# A nanobody against a heptose phosphate guanylyltransferase

A binder for this site on D-glycero-alpha-D-manno-heptose 1-phosphate guanylyltransferase, from Bacteroidota, faced a mixed chemical problem. Aromatic and aliphatic side chains lay among aspartates and lysines, spread over helices, a strand and loops. Covering nonpolar surface is generally favorable, but stripping water from a neighboring charge is costly unless a new partner takes its place.

The target had this sequence: MKECIILAGGLGTRLREVVSDVPKVMAEVAGKPFLSYLLDWCTIQSFDRVILSVGYLSEIIVEWVQSNKYSFEIQFVKEEEPLGTGGAIKLAMNFAKSEKAIIINGDTFFNVDIDRLYTFHSQRGAKISLALKPMVNFDRYGSVLLDQKDRITAFKEKQFCESGLINGGIYLIDKTIFTSASFSEKFSFEKEILEAGISELPIYGNIQDTYFIDIGIPEDYRKANVDFQRFHDL

The starting nanobody had this sequence: EVQLVESGGGQVETGGSLRLSCQASGSISSIYAIAWFRQRPGKEREFVATIFPPDGIITYGSSVKGRFTISRDNAKSTVYLQMNSLKPEDTAVYYCYAAATTDGSWGQGTQVTVSS

Folding the sequences together gives this model.
Amino acid sequence: MKECIILAGGLGTRLREVVSDVPKVMAEVAGKPFLSYLLDWCTIQSFDRVILSVGYLSEIIVEWVQSNKYSFEIQFVKEEEPLGTGGAIKLAMNFAKSEKAIIINGDTFFNVDIDRLYTFHSQRGAKISLALKPMVNFDRYGSVLLDQKDRITAFKEKQFCESGLINGGIYLIDKTIFTSASFSEKFSFEKEILEAGISELPIYGNIQDTYFIDIGIPEDYRKANVDFQRFHDL
Amino acid sequence: EVQLVESGGGQVETGGSLRLSCQASGSISSIYAIAWFRQRPGKEREFVATIFPPDGIITYGSSVKGRFTISRDNAKSTVYLQMNSLKPEDTAVYYCYAAATTDGSWGQGTQVTVSS
């Protein structure tokens, strides 16, 4: 059973110049909400269940999703208060029926081959696998370092890099990572699990050089409005 | 709204080949990805292949990789699935799915039967 948790609780604060106060996932891209592209991707990747972690203005998301039909089961999980990425993932993982689930951020589209990520995860004996995007001439992301077996050895601070691997915001996570330590209700997944656990947890990076866009960046938001119409030009 | 019509199904012996077509019509300018799925007897629908034009990446399901090839004819708004080295377990109804800026669309399906 393939399950996807979509972190849909964030506000689009960096989008205020182009989109008013709505959940980031509901920002309009090429005539429909960005969430619709994530759910189309879930259809193509053959997910059986999608868990939507929602928060501020969740009624907008719920109404829109319920007015549409999908080939997968949809479950909503509401954050009654902001829990951070770690708190949100932990809460939503309680509703997953499988021992592991895919996590995606609601502000990025990253065309990851999910079956390849699952196979990679199993072959490495990973507890966490990140999809990594190769990028050039970037300064908005920290780079991720791998050893020869694709284990993650470092998360670098944001700085200019001529080339490097970035965290693409898609993870495959085993439920058991939340039983090995005590976590507060509100915490950062990136800091408290990925960075803090780098030496102890089997955390691996799977390189996938596919389409990646972060609609939280105004330039990328405008680019996405063009990209999701390109098929008809062909 | 997008309409999809599959064709090219039929009966073939083990080891044989077939080419399926998925022709899109209607609001075709709204399509940004096309995928093939199949549903084997008594099984759930499963992924077969996709083309994602924004990055040009073609992806195959593990059971068909190396035997099936997806391609497109831009002028005809048509996506093809070339199926080689067919096996009895490839017997299924094959569906085309379009991811579009409107609601996604499924075709009606075309039957492929591989006899031993």

All structures and effects on binding described here were computed predictions, with no laboratory measurement behind them. Residues are numbered sequentially along each chain, not by an antibody scheme. Each variant was built from, and compared with, the best design up to that point, called the working design.

## CDR2 and the aromatic patch

With P54N, in the binder's CDR2 loop, the modelled interface deteriorated sharply. Pro54 had rested against the target's Tyr211, whereas the asparagine variant could not be placed on the target with confidence. A polar amide may have been a poor substitute for a nonpolar ring here, and the starting design stayed in use.

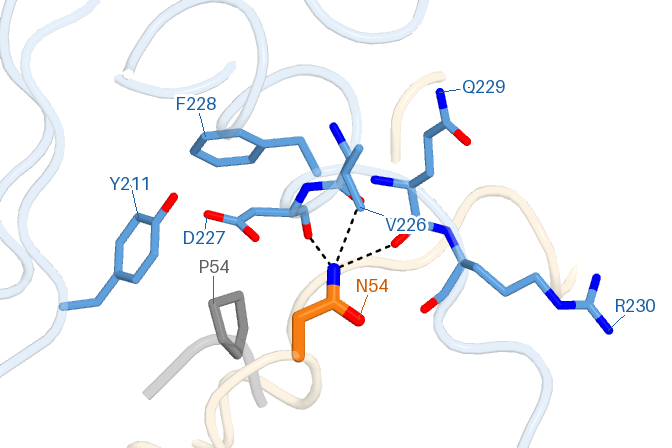
P54N is shown near target Tyr211, Asp227 and Phe228, with the old side chain gray, the new one orange and the target's residues blue. Throughout, dashed lines are the polar contacts of just the one model drawn; only those that persist from model to model count as bonds in the text.

The replacement F52Y also made the modelled interface much worse and was dropped. The binder's Phe52 had been nestled among target Phe109, Asn111, Tyr211 and Phe228, and with tyrosine no reliable arrangement of the complex emerged. Tyrosine adds only a hydroxyl, which suggested that this pocket lacked either the room or a hydrogen-bond partner for it.

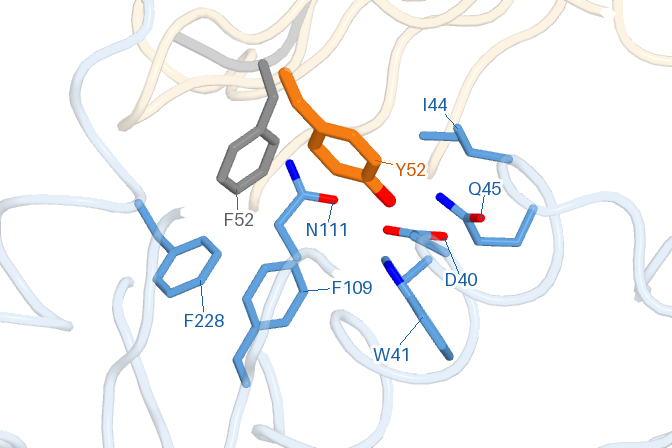
F52Y is shown among target residues including Trp41, Phe109, Asn111 and Phe228.

P53F improved the modelled interface greatly and entered the working design. Proline had touched the target's Phe231; phenylalanine kept that contact and reached Leu234 too, although the binder's Ile34 lost touch with Phe231. The larger ring probably covered more of the hydrophobic surface at the target's C-terminal end.

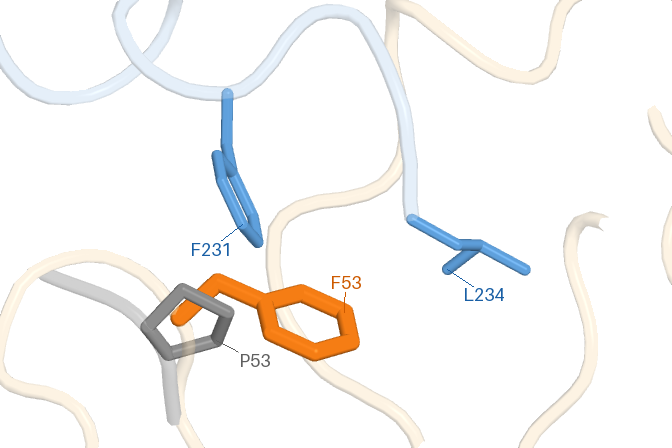
P53F is shown beside target Phe231 and Leu234.

Made together, P54L and I57L left the modelled interface about the same and were not kept. Leu54 lay against target Tyr211 and extended to Asp227, Phe228 and Arg230, while Leu57 met target Thr210 as isoleucine had. The binder's Phe52, meanwhile, parted from Phe228, so gains and losses may have cancelled. Set beside the asparagine variant, this suggested that nonpolar character mattered more at position 54 than proline's rigidity.

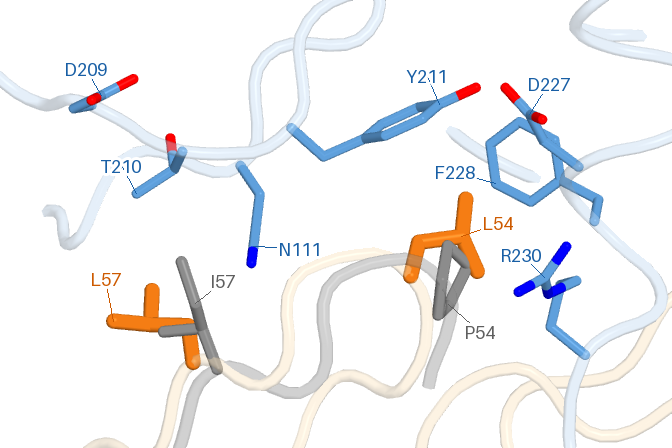
P54L and I57L are shown with target Thr210, Tyr211, Asp227, Phe228 and Arg230.

## CDR3 and the edges of the site

The modelled interface deteriorated markedly when T59H was paired with A100Y. His59 retained threonine's contact with target Asp113. Tyr100, in CDR3, kept a backbone hydrogen bond to target Lys32 and added one to Asp40, but the binder shifted. Its Tyr32 gave up a hydrogen bond to Asp40 and contact with target Phe228, instead bonding to the backbone of target Tyr37 and touching Phe109. Binder Ile31 gained a backbone hydrogen bond with target His232, while binder Phe37 left target Ile44. The new bonds apparently did not repay the disturbance, though neither replacement could be blamed alone. Both were discarded.

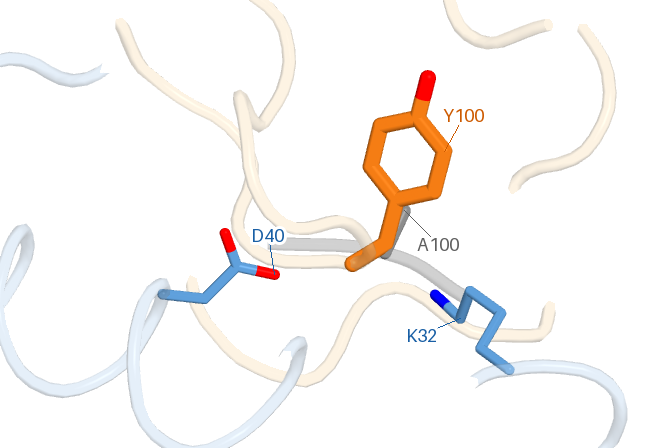
A100Y is shown with target Lys32 and Asp40.

S29V with T50I likewise caused a large deterioration in the modelled interface, and the pair was set aside. Binder Ser29 had only grazed target Phe231 and His232, and valine just brushed Gln229 and Phe231. Ile50 met target Ile44 as threonine had, while the binder's Phe52 lost contact with target Phe228. These modest changes did not explain so large an effect.

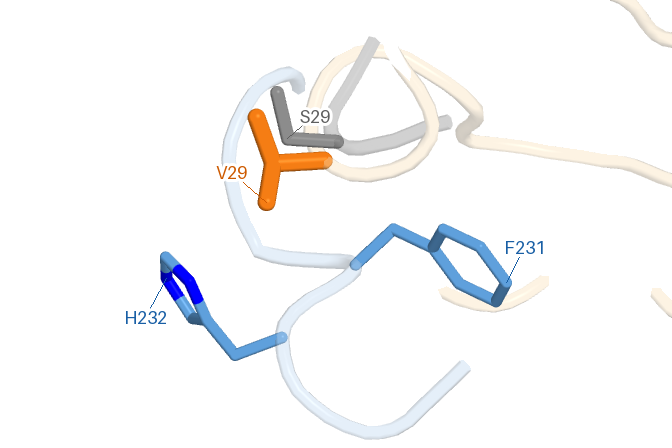
S29V is shown near target Phe231 and His232.

After T101N, the modelled interface was essentially unchanged. Asparagine preserved threonine's packing against target Ala30 and Tyr37 and added a hydrogen bond to the backbone of Phe228. Such a bond replaces one to water, which may be why it brought no net gain. The working design kept Thr101.

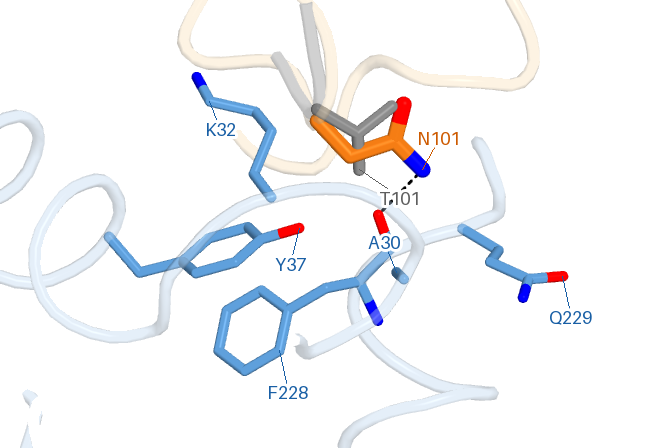
T101N is shown with target Ala30, Tyr37 and Phe228.

A99R made the modelled interface deteriorate severely and was not retained. The binder's small Ala99 had sat against target Asp40, but the arginine variant had no dependable placement. Although arginine can pair with aspartate, a salt bridge needs suitable geometry, and there was probably too little space for so long a side chain.

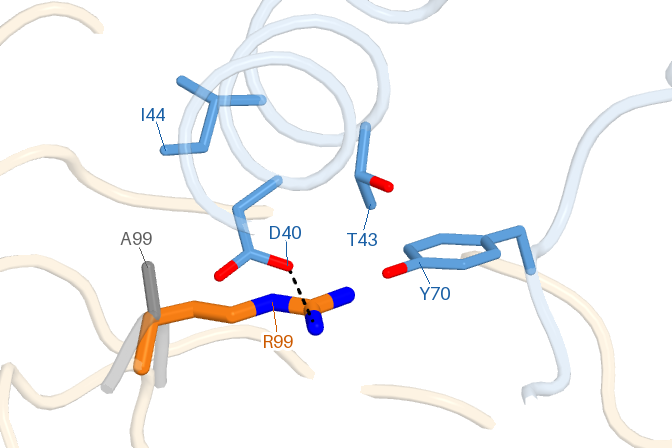
A99R is shown near target Asp40, Thr43, Ile44 and Tyr70.

The modelled interface improved with I57S and T102S, and both were carried forward. Binder Ile57 had leaned on target Thr210, whereas serine made only a glancing contact with Asn111. Ser102 maintained the backbone hydrogen bond to target Lys32. The contacts offered no clear reason for the gain, and the credit could not be assigned to either serine alone.

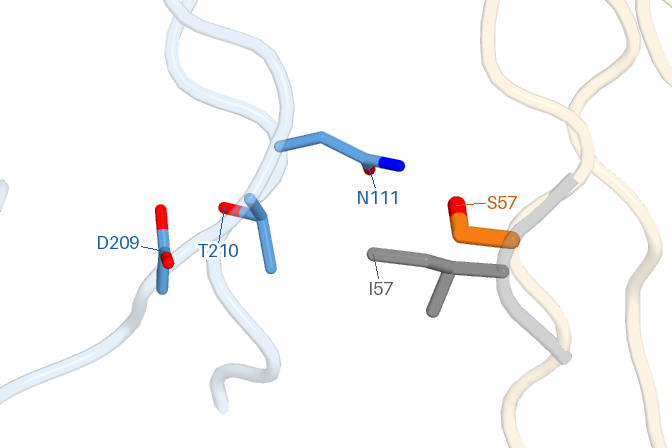
I57S is shown with target Asn111, Asp209 and Thr210.

## Around the target's Asp40 and Thr210

Y32M, in CDR1, improved the modelled interface and joined the working design. Tyrosine had contacted target Tyr37 and Phe228 and formed a hydrogen bond to Asp40. Methionine gave up that bond but fitted against Tyr37, Asp40, Trp41, Phe109 and Phe228. Elsewhere, binder Ile28 and Ile34 came against target Phe231, while binder Ala35, Phe52 and Phe53 lost contact with target Ile44, Phe228 and Leu234, respectively. A flexible, nonpolar side chain plausibly followed this aromatic hollow better than a rigid ring did.

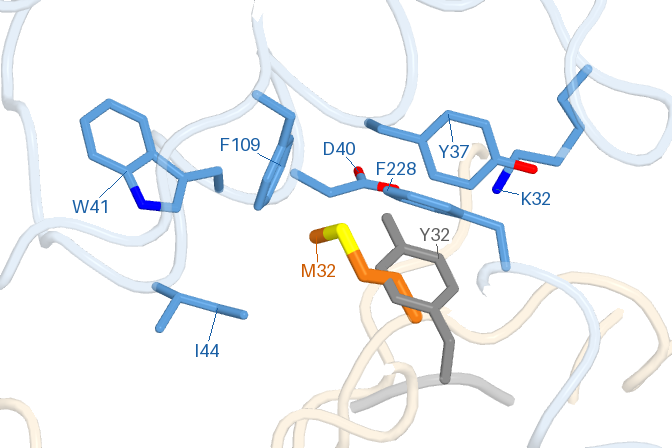
Y32M is shown among target Tyr37, Asp40, Trp41, Phe109 and Phe228.

Combining M32D with S102H produced a far poorer modelled interface, so neither was adopted. Binder Met32 had occupied the aromatic hollow, and Ser102 by then only skimmed target Asn68. The variant's position was too uncertain for new contacts to be read. Burying a carboxylate beside target Asp40 seemed the likelier cause, although the histidine may have contributed.

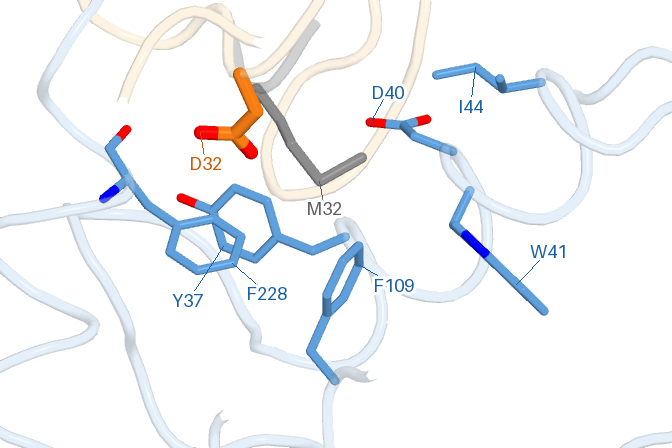
M32D is shown with the variant overlaid on the earlier design's pose, near target Tyr37, Asp40, Trp41 and Phe109.

The modelled interface held steady with S57W, and serine stayed. Tryptophan exchanged serine's faint contact with target Asn111 for packing against Thr210. That such different sizes fared alike suggested a permissive position, and argued against crediting the earlier double-serine gain simply to less bulk at position 57.

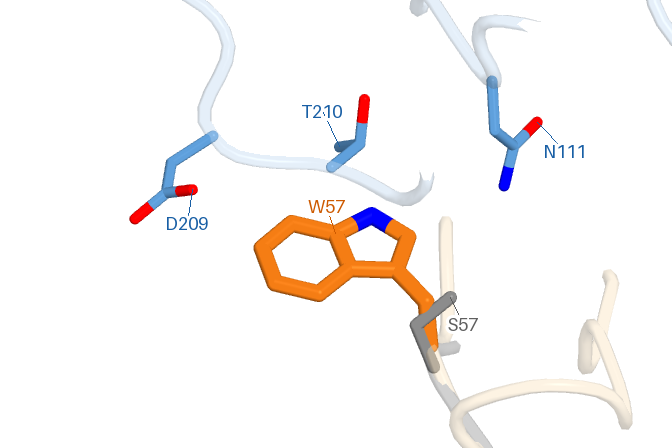
S57W is shown beside target Asn111, Asp209 and Thr210.

Y97S led to a steep deterioration of the modelled interface and was rejected. The binder's Tyr97 had hydrogen-bonded to target Asp40 while lying across Thr43 and Ile44. With serine, the nanobody adopted a different pose, in which Ser97 touched and hydrogen-bonded to target Glu200. Tyrosine's combination of a broad ring and a far-reaching hydroxyl had probably helped anchor the original arrangement.

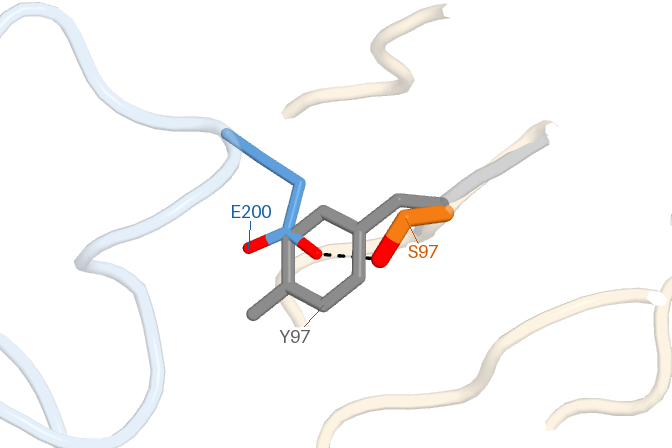
Y97S is shown with target Glu200, the previous binder overlaid on the variant's pose.

## CDR1, CDR2 and the target's C-terminal end

With I31Y the modelled interface deteriorated, and isoleucine was retained. Binder Ile31 had pressed against target Phe231, but tyrosine found no stable contact, and binder Ile28 and Ile34 lost their hold on Phe231 as well. These isoleucines seemed to work as a cluster that the bulkier ring disrupted.

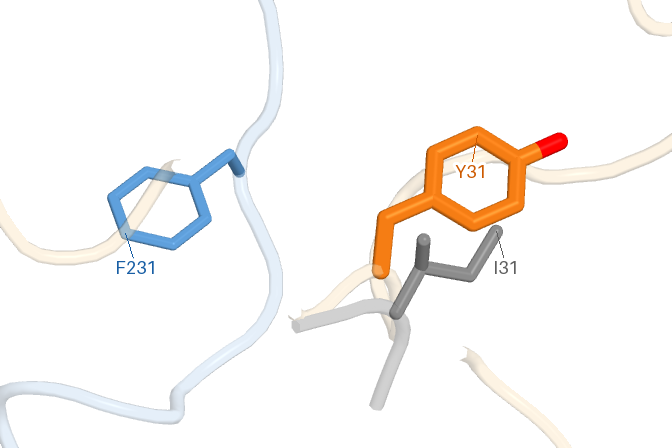
I31Y is shown near target Phe231.

A35V together with S57D left the modelled interface far worse, and the working design stood. Binder Ala35 and Ser57 had made only marginal contact with target Ile44 and Asn111, respectively, and the variant yielded no trustworthy pose. Valine may have crowded its neighbors, or aspartate may have been repelled by target Asp209; this variant could not separate the possibilities.

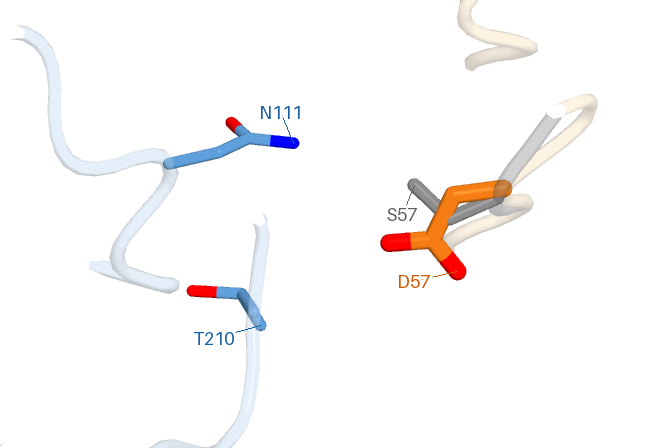
S57D is shown with the variant overlaid on the earlier design's pose, near target Asn111 and Thr210.

F53Y made no appreciable difference to the modelled interface, so phenylalanine remained. Either ring rested on target Phe231. The added hydroxyl could presumably stay in water here, unlike at the more enclosed binder position 52.

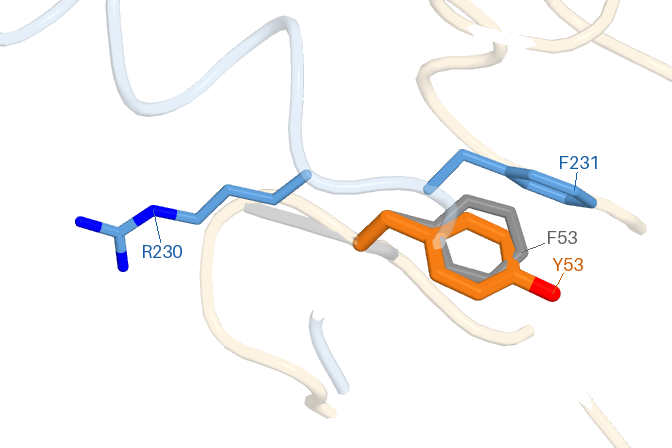
F53Y is shown with target Arg230 and Phe231.

## The interface as a whole

The best design carried Y32M, P53F, I57S and T102S. Its modelled interface was greatly improved over the start and was predicted with confidence.

Its sequence was: EVQLVESGGGQVETGGSLRLSCQASGSISSIMAIAWFRQRPGKEREFVATIFFPDGSITYGSSVKGRFTISRDNAKSTVYLQMNSLKPEDTAVYYCYAAATSDGSWGQGTQVTVSS

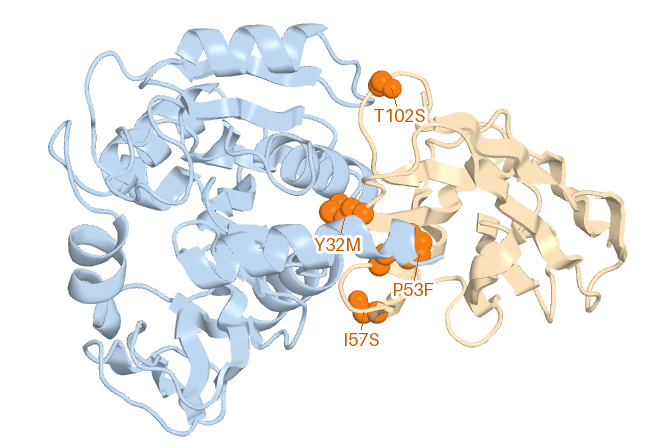
The whole final complex is shown with the target pale blue, the binder pale orange and the side chains that differ from the start as orange spheres.

The predictions favored a binder that covered the target's nonpolar surface with closely fitting side chains. In CDR1, that meant a flexible methionine at position 32 for the hollow lined by target Tyr37, Trp41, Phe109 and Phe228, and isoleucines at 28, 31 and 34 around target Phe231. In CDR2, it meant phenylalanine at 52, an aromatic ring at 53 and a nonpolar residue at 54 against target Tyr211. In CDR3, it meant tyrosine at 97, bonded to target Asp40, with a small residue at 99. Serines at 57 and 102 were favored as a pair, although positions 57 and 101 tolerated other uncharged residues.

The predictions argued against a hydroxyl on the ring at binder position 52, a polar amide at 54, extra bulk at 31 or 99, and a short side chain at 97. Aspartate at 32 or 57 was also suspect, though seen only alongside another replacement. Overall, they favored well-fitted hydrophobic packing over simply adding hydrogen bonds.